# Antibody variants against a DUF427 domain-containing protein

The target is a DUF427 domain-containing protein: MKAIWKGTVVAESDDTVIVEGNHYFPAEAVKPQYLLPSNTRTMCSWKGEARYHTLFVDGDANPDAAWYYPAPKEAAANIQGRIAFWKGVQVVE

The starting antibody Fv, numbered sequentially along each chain: VH: QVQLVQSGAEVKKPGASVKVSCKGSGYTFTDYNIHWVRQAPGQRLEWIGEIDSDTGETKYNQKFKGRVTLTVDISASTAYMELSSLRSEDTAVYYCARKHRLTIAIVFFIWGQGTLVTVSS VL: DVVMTQSPLSLPVTPGEPASISCRSSQSLVDDDGWIYLNWYLQKPGQSPQLLIYGAPFRLSGVPDRFSGSGSGTDFTLKISRVEAEDVGVYYCMQSIEYPLTFGQGTKVEIK

Computed backbone of the complex, before any changes:
Amino acid sequence: MKAIWKGTVVAESDDTVIVEGNHYFPAEAVKPQYLLPSNTRTMCSWKGEARYHTLFVDGDANPDAAWYYPAPKEAAANIQGRIAFWKGVQVVE
Amino acid sequence: QVQLVQSGAEVKKPGASVKVSCKGSGYTFTDYNIHWVRQAPGQRLEWIGEIDSDTGETKYNQKFKGRVTLTVDISASTAYMELSSLRSEDTAVYYCARKHRLTIAIVFFIWGQGTLVTVSS
Amino acid sequence: DVVMTQSPLSLPVTPGEPASISCRSSQSLVDDDGWIYLNWYLQKPGQSPQLLIYGAPFRLSGVPDRFSGSGSGTDFTLKISRVEAEDVGVYYCMQSIEYPLTFGQGTKVEIK
């Protein structure tokens, strides 16, 4: 699987976990030069607290385009620390 | 093409004011804060302040608070920096730069070309 | 204010030789999540500053791999493995962990 934004591959792995139709990449499969910090937090009733990163490619920012669960609830333990993408990030084979 | 284009060079007398413009193009102006940075001849870069181009909210370096005013005109996609009570040490090149308003990391990729302000009697 | 101190302030180099620039901060530039609020800019003669490196080691796309950033806490280094004529200018580190944003004094790199 590849995560692509503005024609740039920001993550690549054959080891993604699918939850609710979203591919969760291993944290180490995401290229850290494309991640900026975010203070955004949201709560999912069964996954726990989501934290976010902003994607930064060639000087353009896509705020909160990546999310992860650093300390998920037990039902979501399989995605702990994995990173998923939205907001125009394409996830393709 | 994403650009920040600044107004032309200015020559001012001590005690006057100057207003420098920074026009954004090639992007959604209200998505980015505009920061202002100056550089006196042979000196380091010095941060002046920032303005949220959507809300008009400002943050100033206390060194300039009371003399600097940052504003935006959303319809013109233009930010302004006005510096009052000019002194000879305000002679500098003034730059604008943008940073996405929703990011906490401040990384300046797009800069204006700079505006030379000369303060002389 | 966070004080940023660069050394050397002047760095004449022979083309093809390495260059190393030090930047020190008066307080840690690392947040609780491990992000490093240290960027490097190059100002070529007569130009606006241009971003080279952000977050301490991250090269902007299009910046040659002869540029590398390192460091954490209060001590940071920018290295150029083989200096080229196009690398001349003034290099600045900048911190953004705290307002006001502050820059180092600059390091002027020139060909000797």

All structures and binding changes here are computed by a model that assesses predicted interfaces; none is measured.

## Heavy-chain T103V

Heavy-chain T103V, in CDR-H3, ranks far better than the starting design and becomes the reference, the best design so far and the basis for the next variant. Both side chains rest against target Thr54. Valine has threonine's shape with a methyl in place of the hydroxyl, so it may be less costly to bury.

Elsewhere, light-chain Tyr37 meets target Pro37, while heavy-chain Arg98 loses its salt bridge to target Asp60 and heavy-chain Phe109 leaves target Asp58.

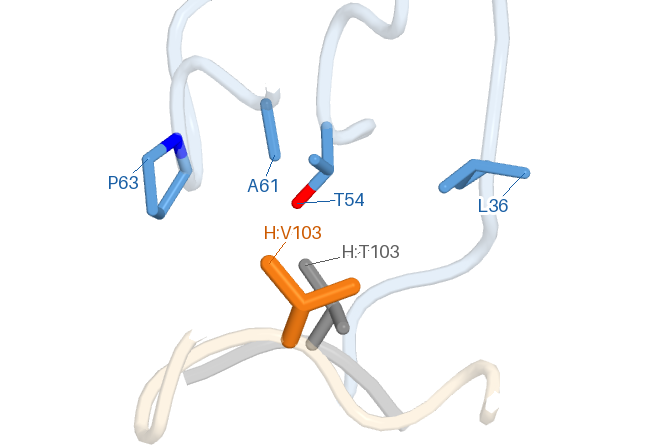
Heavy-chain T103V, with the old side chain in gray, the new one in orange, and target Leu36, Thr54, Ala61 and Pro63 in blue. In every panel, a dashed line is a polar contact in that particular model; some don't hold up in repeat predictions, and the text doesn't count them.

## Heavy-chain I104E

Heavy-chain I104E, in CDR-H3, gives a large predicted loss and is dropped. Isoleucine lies along target Pro37, Ser38 and Asn39. Glutamate loses the proline, though it hydrogen-bonds to Asn39, and light-chain Asp33 gains a salt bridge to target Arg41. These polar gains probably cannot repay the lost nonpolar contact and the cost of partly burying a charge.

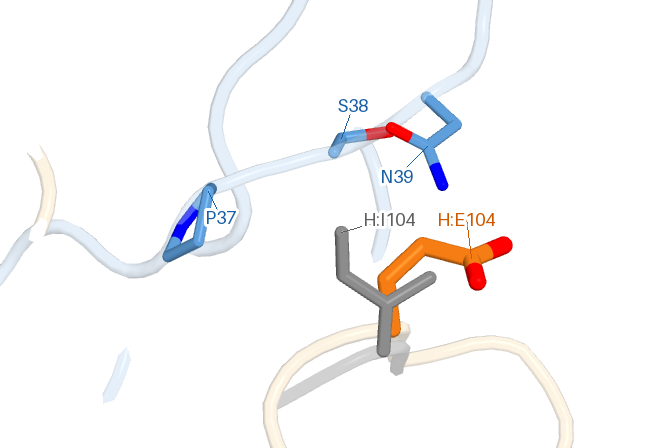
Heavy-chain I104E beside target Pro37, Ser38 and Asn39.

## Light-chain Y54L

The light-chain framework mutation Y54L ranks worse, so the reference stands. Tyrosine hydrogen-bonds to the backbone of target Gln33 and leans on that residue, Leu36 and Phe56. Leucine, shorter and without a hydroxyl, only grazes them. Light-chain Ser61 also loses its hydrogen bond to target Asp58, and new polar contacts from heavy-chain Tyr32 and Arg98 apparently do not compensate.

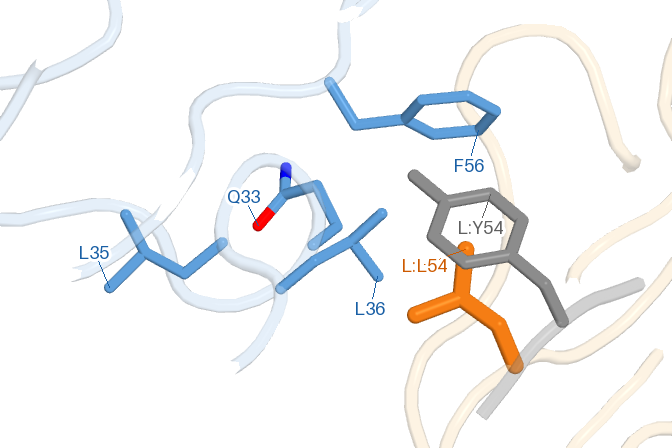
Light-chain Y54L with target Gln33, Leu35, Leu36 and Phe56.

## Light-chain L60Y

A predicted loss follows light-chain L60Y in CDR-L2, and leucine stays. Leucine hardly reaches target Gly59, whereas tyrosine lies against both Asp58 and Gly59. The added contact does not explain the loss.

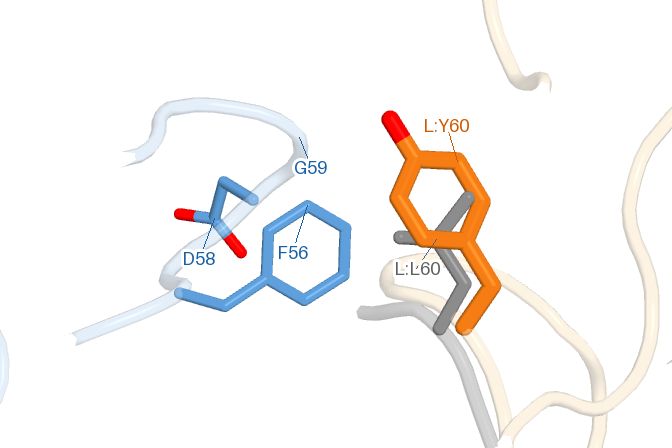
Light-chain L60Y near target Phe56, Asp58 and Gly59.

## Heavy-chain H100V and light-chain F58H

Together, heavy-chain H100V in CDR-H3 and light-chain F58H in CDR-L2 rank far worse, and neither is kept. Heavy-chain His100 sits against target Pro63, while valine meets Ala61 instead. At light-chain position 58, histidine retains phenylalanine's contacts with target Pro32 and Gln33 but is more polar. Aromatic rings often pair well with proline, so either mutation could be responsible.

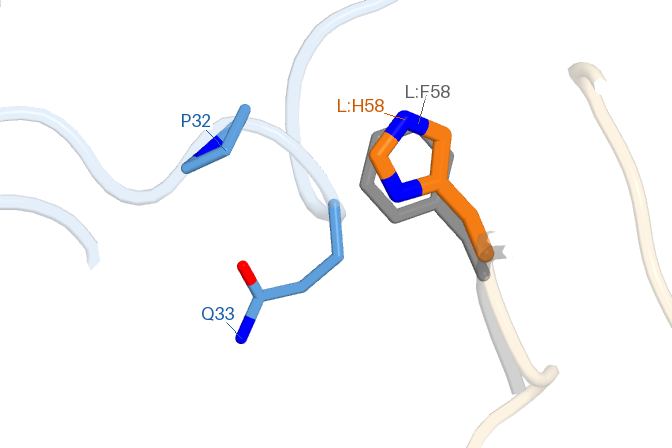
Light-chain F58H beside target Pro32 and Gln33.

## Heavy-chain H100A

Heavy-chain H100A ranks far worse and is set aside. Alanine gives up target Pro63 and only brushes Ala61. Salt bridges appear from heavy-chain Arg98 to target Asp60 and from light-chain Asp33 to target Arg41, without rescuing the variant. Both replacements of His100 lose the proline, which suggests that this ring-to-ring contact matters. The effect of light-chain F58H alone remains unknown.

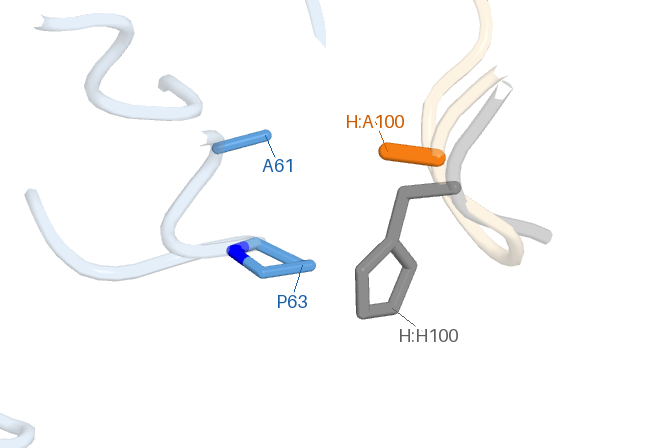
Heavy-chain H100A with target Ala61 and Pro63.

## Heavy-chain I104L

With heavy-chain I104L, the ranking is essentially unchanged, and the reference keeps isoleucine. Leucine covers the same target residues, Pro37, Ser38 and Asn39. Set beside the glutamate result, this suggests that nonpolar character counts for more here than where the side chain branches.

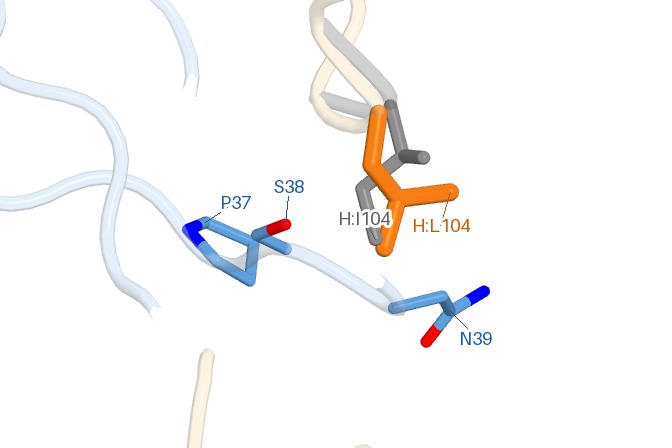
Heavy-chain I104L alongside target Pro37, Ser38 and Asn39.

## Heavy-chain F109M and light-chain Y54F

Pairing heavy-chain F109M in CDR-H3 with light-chain Y54F brings a large predicted loss, and both are dropped. Methionine keeps the contact with target Gly59 and adds Asp58. Light-chain Phe54 still meets target Gln33, Leu36 and Phe56, but lacks the hydroxyl that bonds to the Gln33 backbone. That missing hydrogen bond is a plausible cause, although the methionine may share the blame.

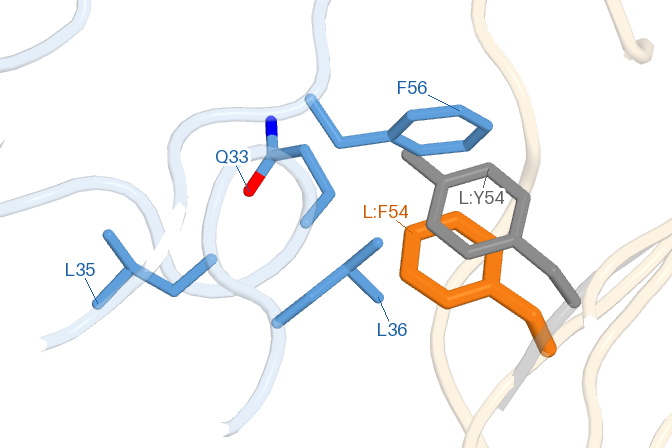
Light-chain Y54F with target Gln33, Leu35, Leu36 and Phe56.

## Heavy-chain A105V

Heavy-chain A105V, in CDR-H3, ranks about level with the reference and is not carried forward. Alanine and valine both touch target Leu36 and Pro37, while light-chain Tyr37 loses its contact with that proline. The extra bulk seems to be tolerated without benefit.

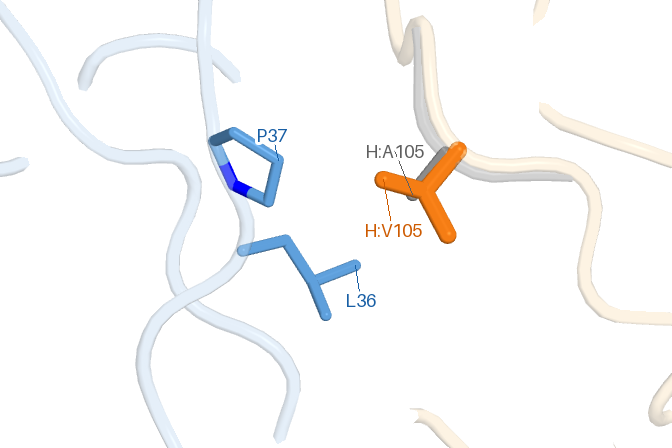
Heavy-chain A105V next to target Leu36 and Pro37.

## Heavy-chain V107L and light-chain I36S

Heavy-chain V107L in CDR-H3 and light-chain I36S in CDR-L1 yield a predicted gain, and both enter the reference. Valine contacts target Phe56, and the longer leucine spans both Phe56 and Leu36. Light-chain Leu60 now meets target Phe56 as well.

Neither residue at light-chain position 36 holds a lasting contact with the target. Fuller coverage of the hydrophobic patch is a reasonable explanation, but the serine could act indirectly, so the credit belongs to the pair.

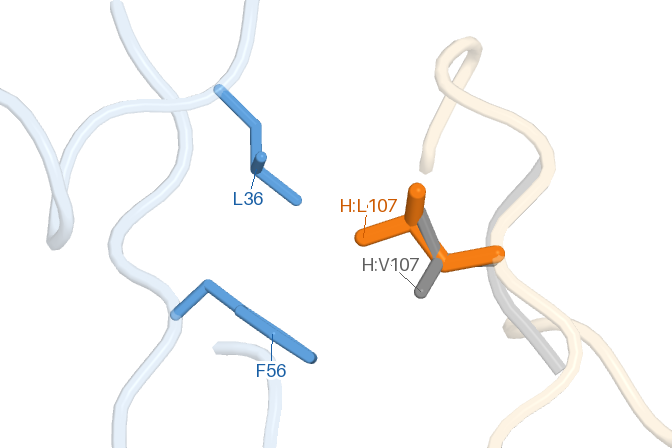
Heavy-chain V107L with target Leu36 and Phe56.

## Light-chain Y54N

Light-chain Y54N ranks far worse, so tyrosine remains. Asparagine loses the hydrogen bond to the target Gln33 backbone and the contact with Phe56, and scarcely reaches Leu36. Other contacts also go, including that of heavy-chain Ala105 with target Leu36, although heavy-chain Arg98 gains polar ones. Asparagine can donate a hydrogen bond, but it is probably too short to stand in for tyrosine.

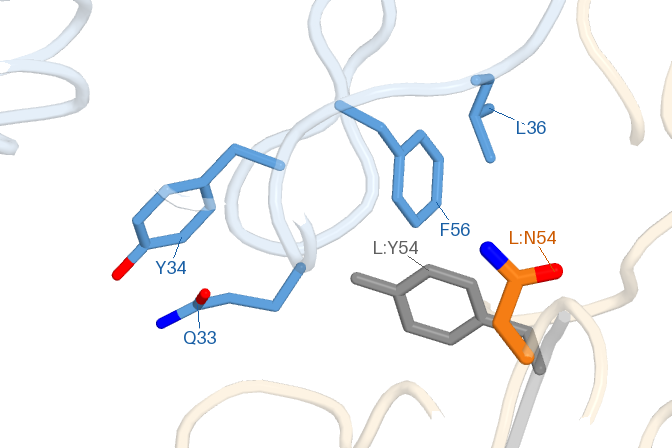
Light-chain Y54N near target Gln33, Tyr34, Leu36 and Phe56.

## Heavy-chain F109V

Heavy-chain F109V ranks better and joins the reference. Phenylalanine contacts target Gly59, whereas valine contacts both Gly59 and Phe56. A smaller residue can therefore gain a partner, perhaps because its compact shape settles against the hydrophobic patch where a rigid ring cannot.

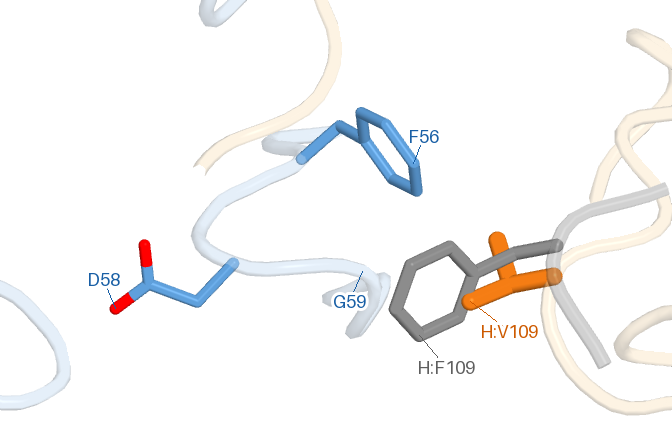
Heavy-chain F109V with target Phe56, Asp58 and Gly59.

## Light-chain W35M

Light-chain W35M, in CDR-L1, produces a predicted loss and is not kept. Methionine touches target Leu36 and Pro37, as tryptophan does. However, heavy-chain Ile104 and Ala105 and light-chain Tyr37 all lose that proline, while light-chain Asp33 picks it up. The broad, rigid indole may organize its neighbours in a way that flexible methionine cannot.

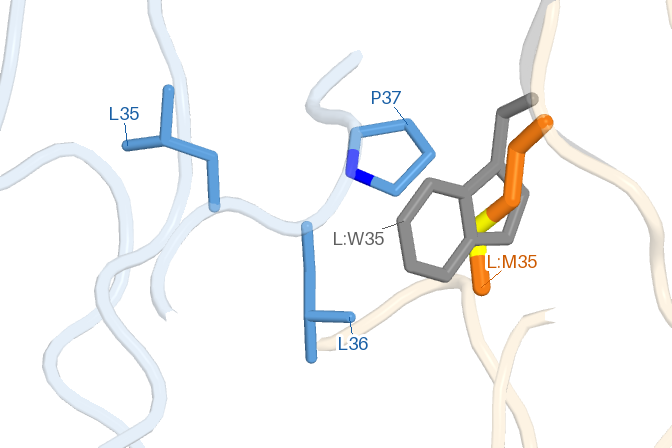
Light-chain W35M beside target Leu35, Leu36 and Pro37.

## Light-chain L60F

There is little predicted change with light-chain L60F, and the reference stays as it is. Phenylalanine preserves leucine's contact with target Phe56 and extends to Asp58 and Gly59. As with tyrosine, reaching this loop brings no benefit. Tyrosine's hydroxyl might account for its poorer result, but the two variants come from different references.

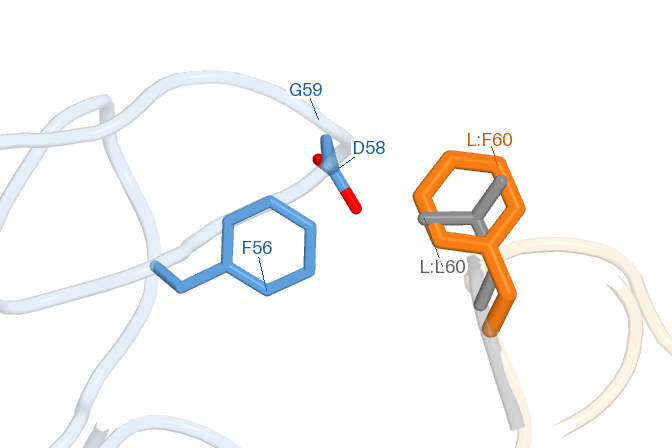
Light-chain L60F near target Phe56, Asp58 and Gly59.

## Light-chain D33E

Light-chain D33E, in CDR-L1, ranks about the same, and aspartate is retained. Aspartate forms a salt bridge with target Arg51 in the reference. The longer glutamate keeps it, adding a bridge to target Arg41 and a hydrogen bond to target Tyr68. The cost of shedding water and ordering a flexible side chain may cancel these additions.

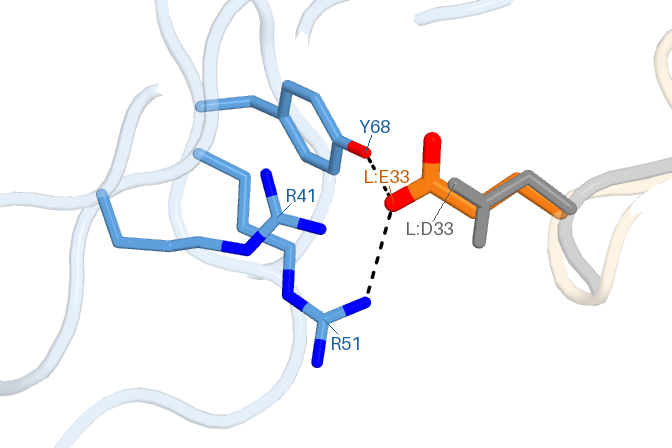
Light-chain D33E with target Arg41, Arg51 and Tyr68.

## Heavy-chain L107F and light-chain Y54V

The variant combining heavy-chain L107F and light-chain Y54V ranks far worse and is discarded. Phenylalanine keeps leucine's contacts with target Leu36 and Phe56. Valine only skims those residues and loses tyrosine's hydrogen bond to the target Gln33 backbone. Heavy-chain Val103 and Ala105 also lose target Thr54 and Leu36, respectively. The outcome fits the other replacements of light-chain Tyr54, though crowding by the new ring may contribute.

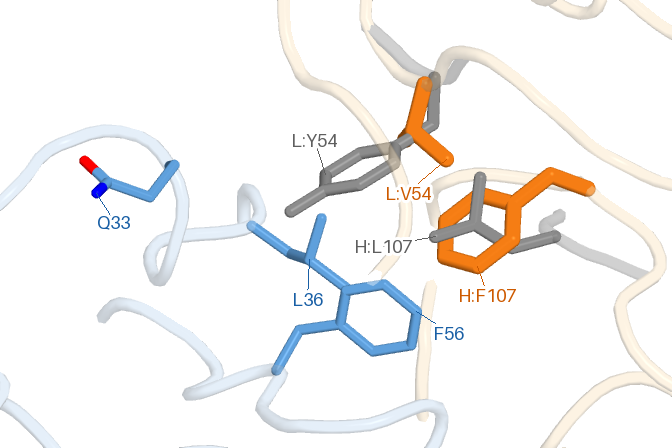
Light-chain Y54V and heavy-chain L107F with target Gln33, Leu36 and Phe56.

## The final design

The best design overall carries heavy-chain T103V, V107L and F109V and light-chain I36S. It ranks far better than the start, and its interface is predicted with confidence.

Its sequence is: VH: QVQLVQSGAEVKKPGASVKVSCKGSGYTFTDYNIHWVRQAPGQRLEWIGEIDSDTGETKYNQKFKGRVTLTVDISASTAYMELSSLRSEDTAVYYCARKHRLVIAILFVIWGQGTLVTVSS VL: DVVMTQSPLSLPVTPGEPASISCRSSQSLVDDDGWSYLNWYLQKPGQSPQLLIYGAPFRLSGVPDRFSGSGSGTDFTLKISRVEAEDVGVYYCMQSIEYPLTFGQGTKVEIK

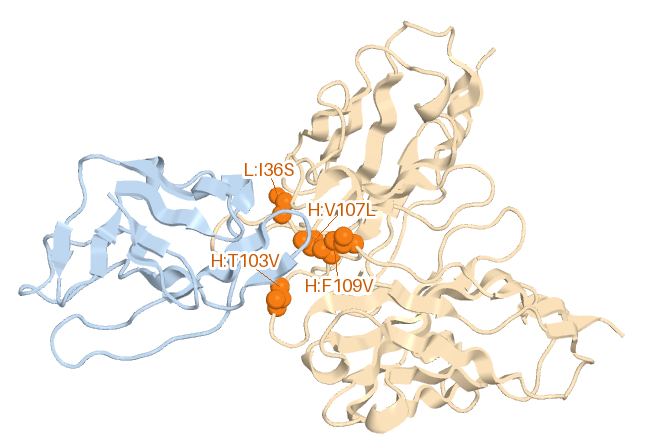
The whole final complex, with the target in pale blue, the binder in pale orange and the side chains that differ from the start as orange spheres.

## What this target wants from a binder

The predictions favor close nonpolar coverage of target Leu36, Pro37, Thr54, Phe56 and Pro63. On the heavy chain, that means valine at 103 and 109, isoleucine or leucine at 104, and alanine or valine at 105. Leucine at 107 is also favored, with the caveat that it is tested only alongside light-chain Ser36.

They also favor keeping particular rings: heavy-chain His100 against target Pro63, light-chain Trp35 against target Leu36 and Pro37, and light-chain Tyr54, which both covers the hydrophobic patch and hydrogen-bonds to the target Gln33 backbone. Every variant lacking that tyrosine ranks worse.

The changes to avoid are replacing those rings, putting glutamate at heavy-chain position 104, and putting tyrosine at light-chain position 60. Extra salt bridges or bulk do not reliably bring a predicted gain, and a side chain's fit appears to matter more than how many target residues it reaches.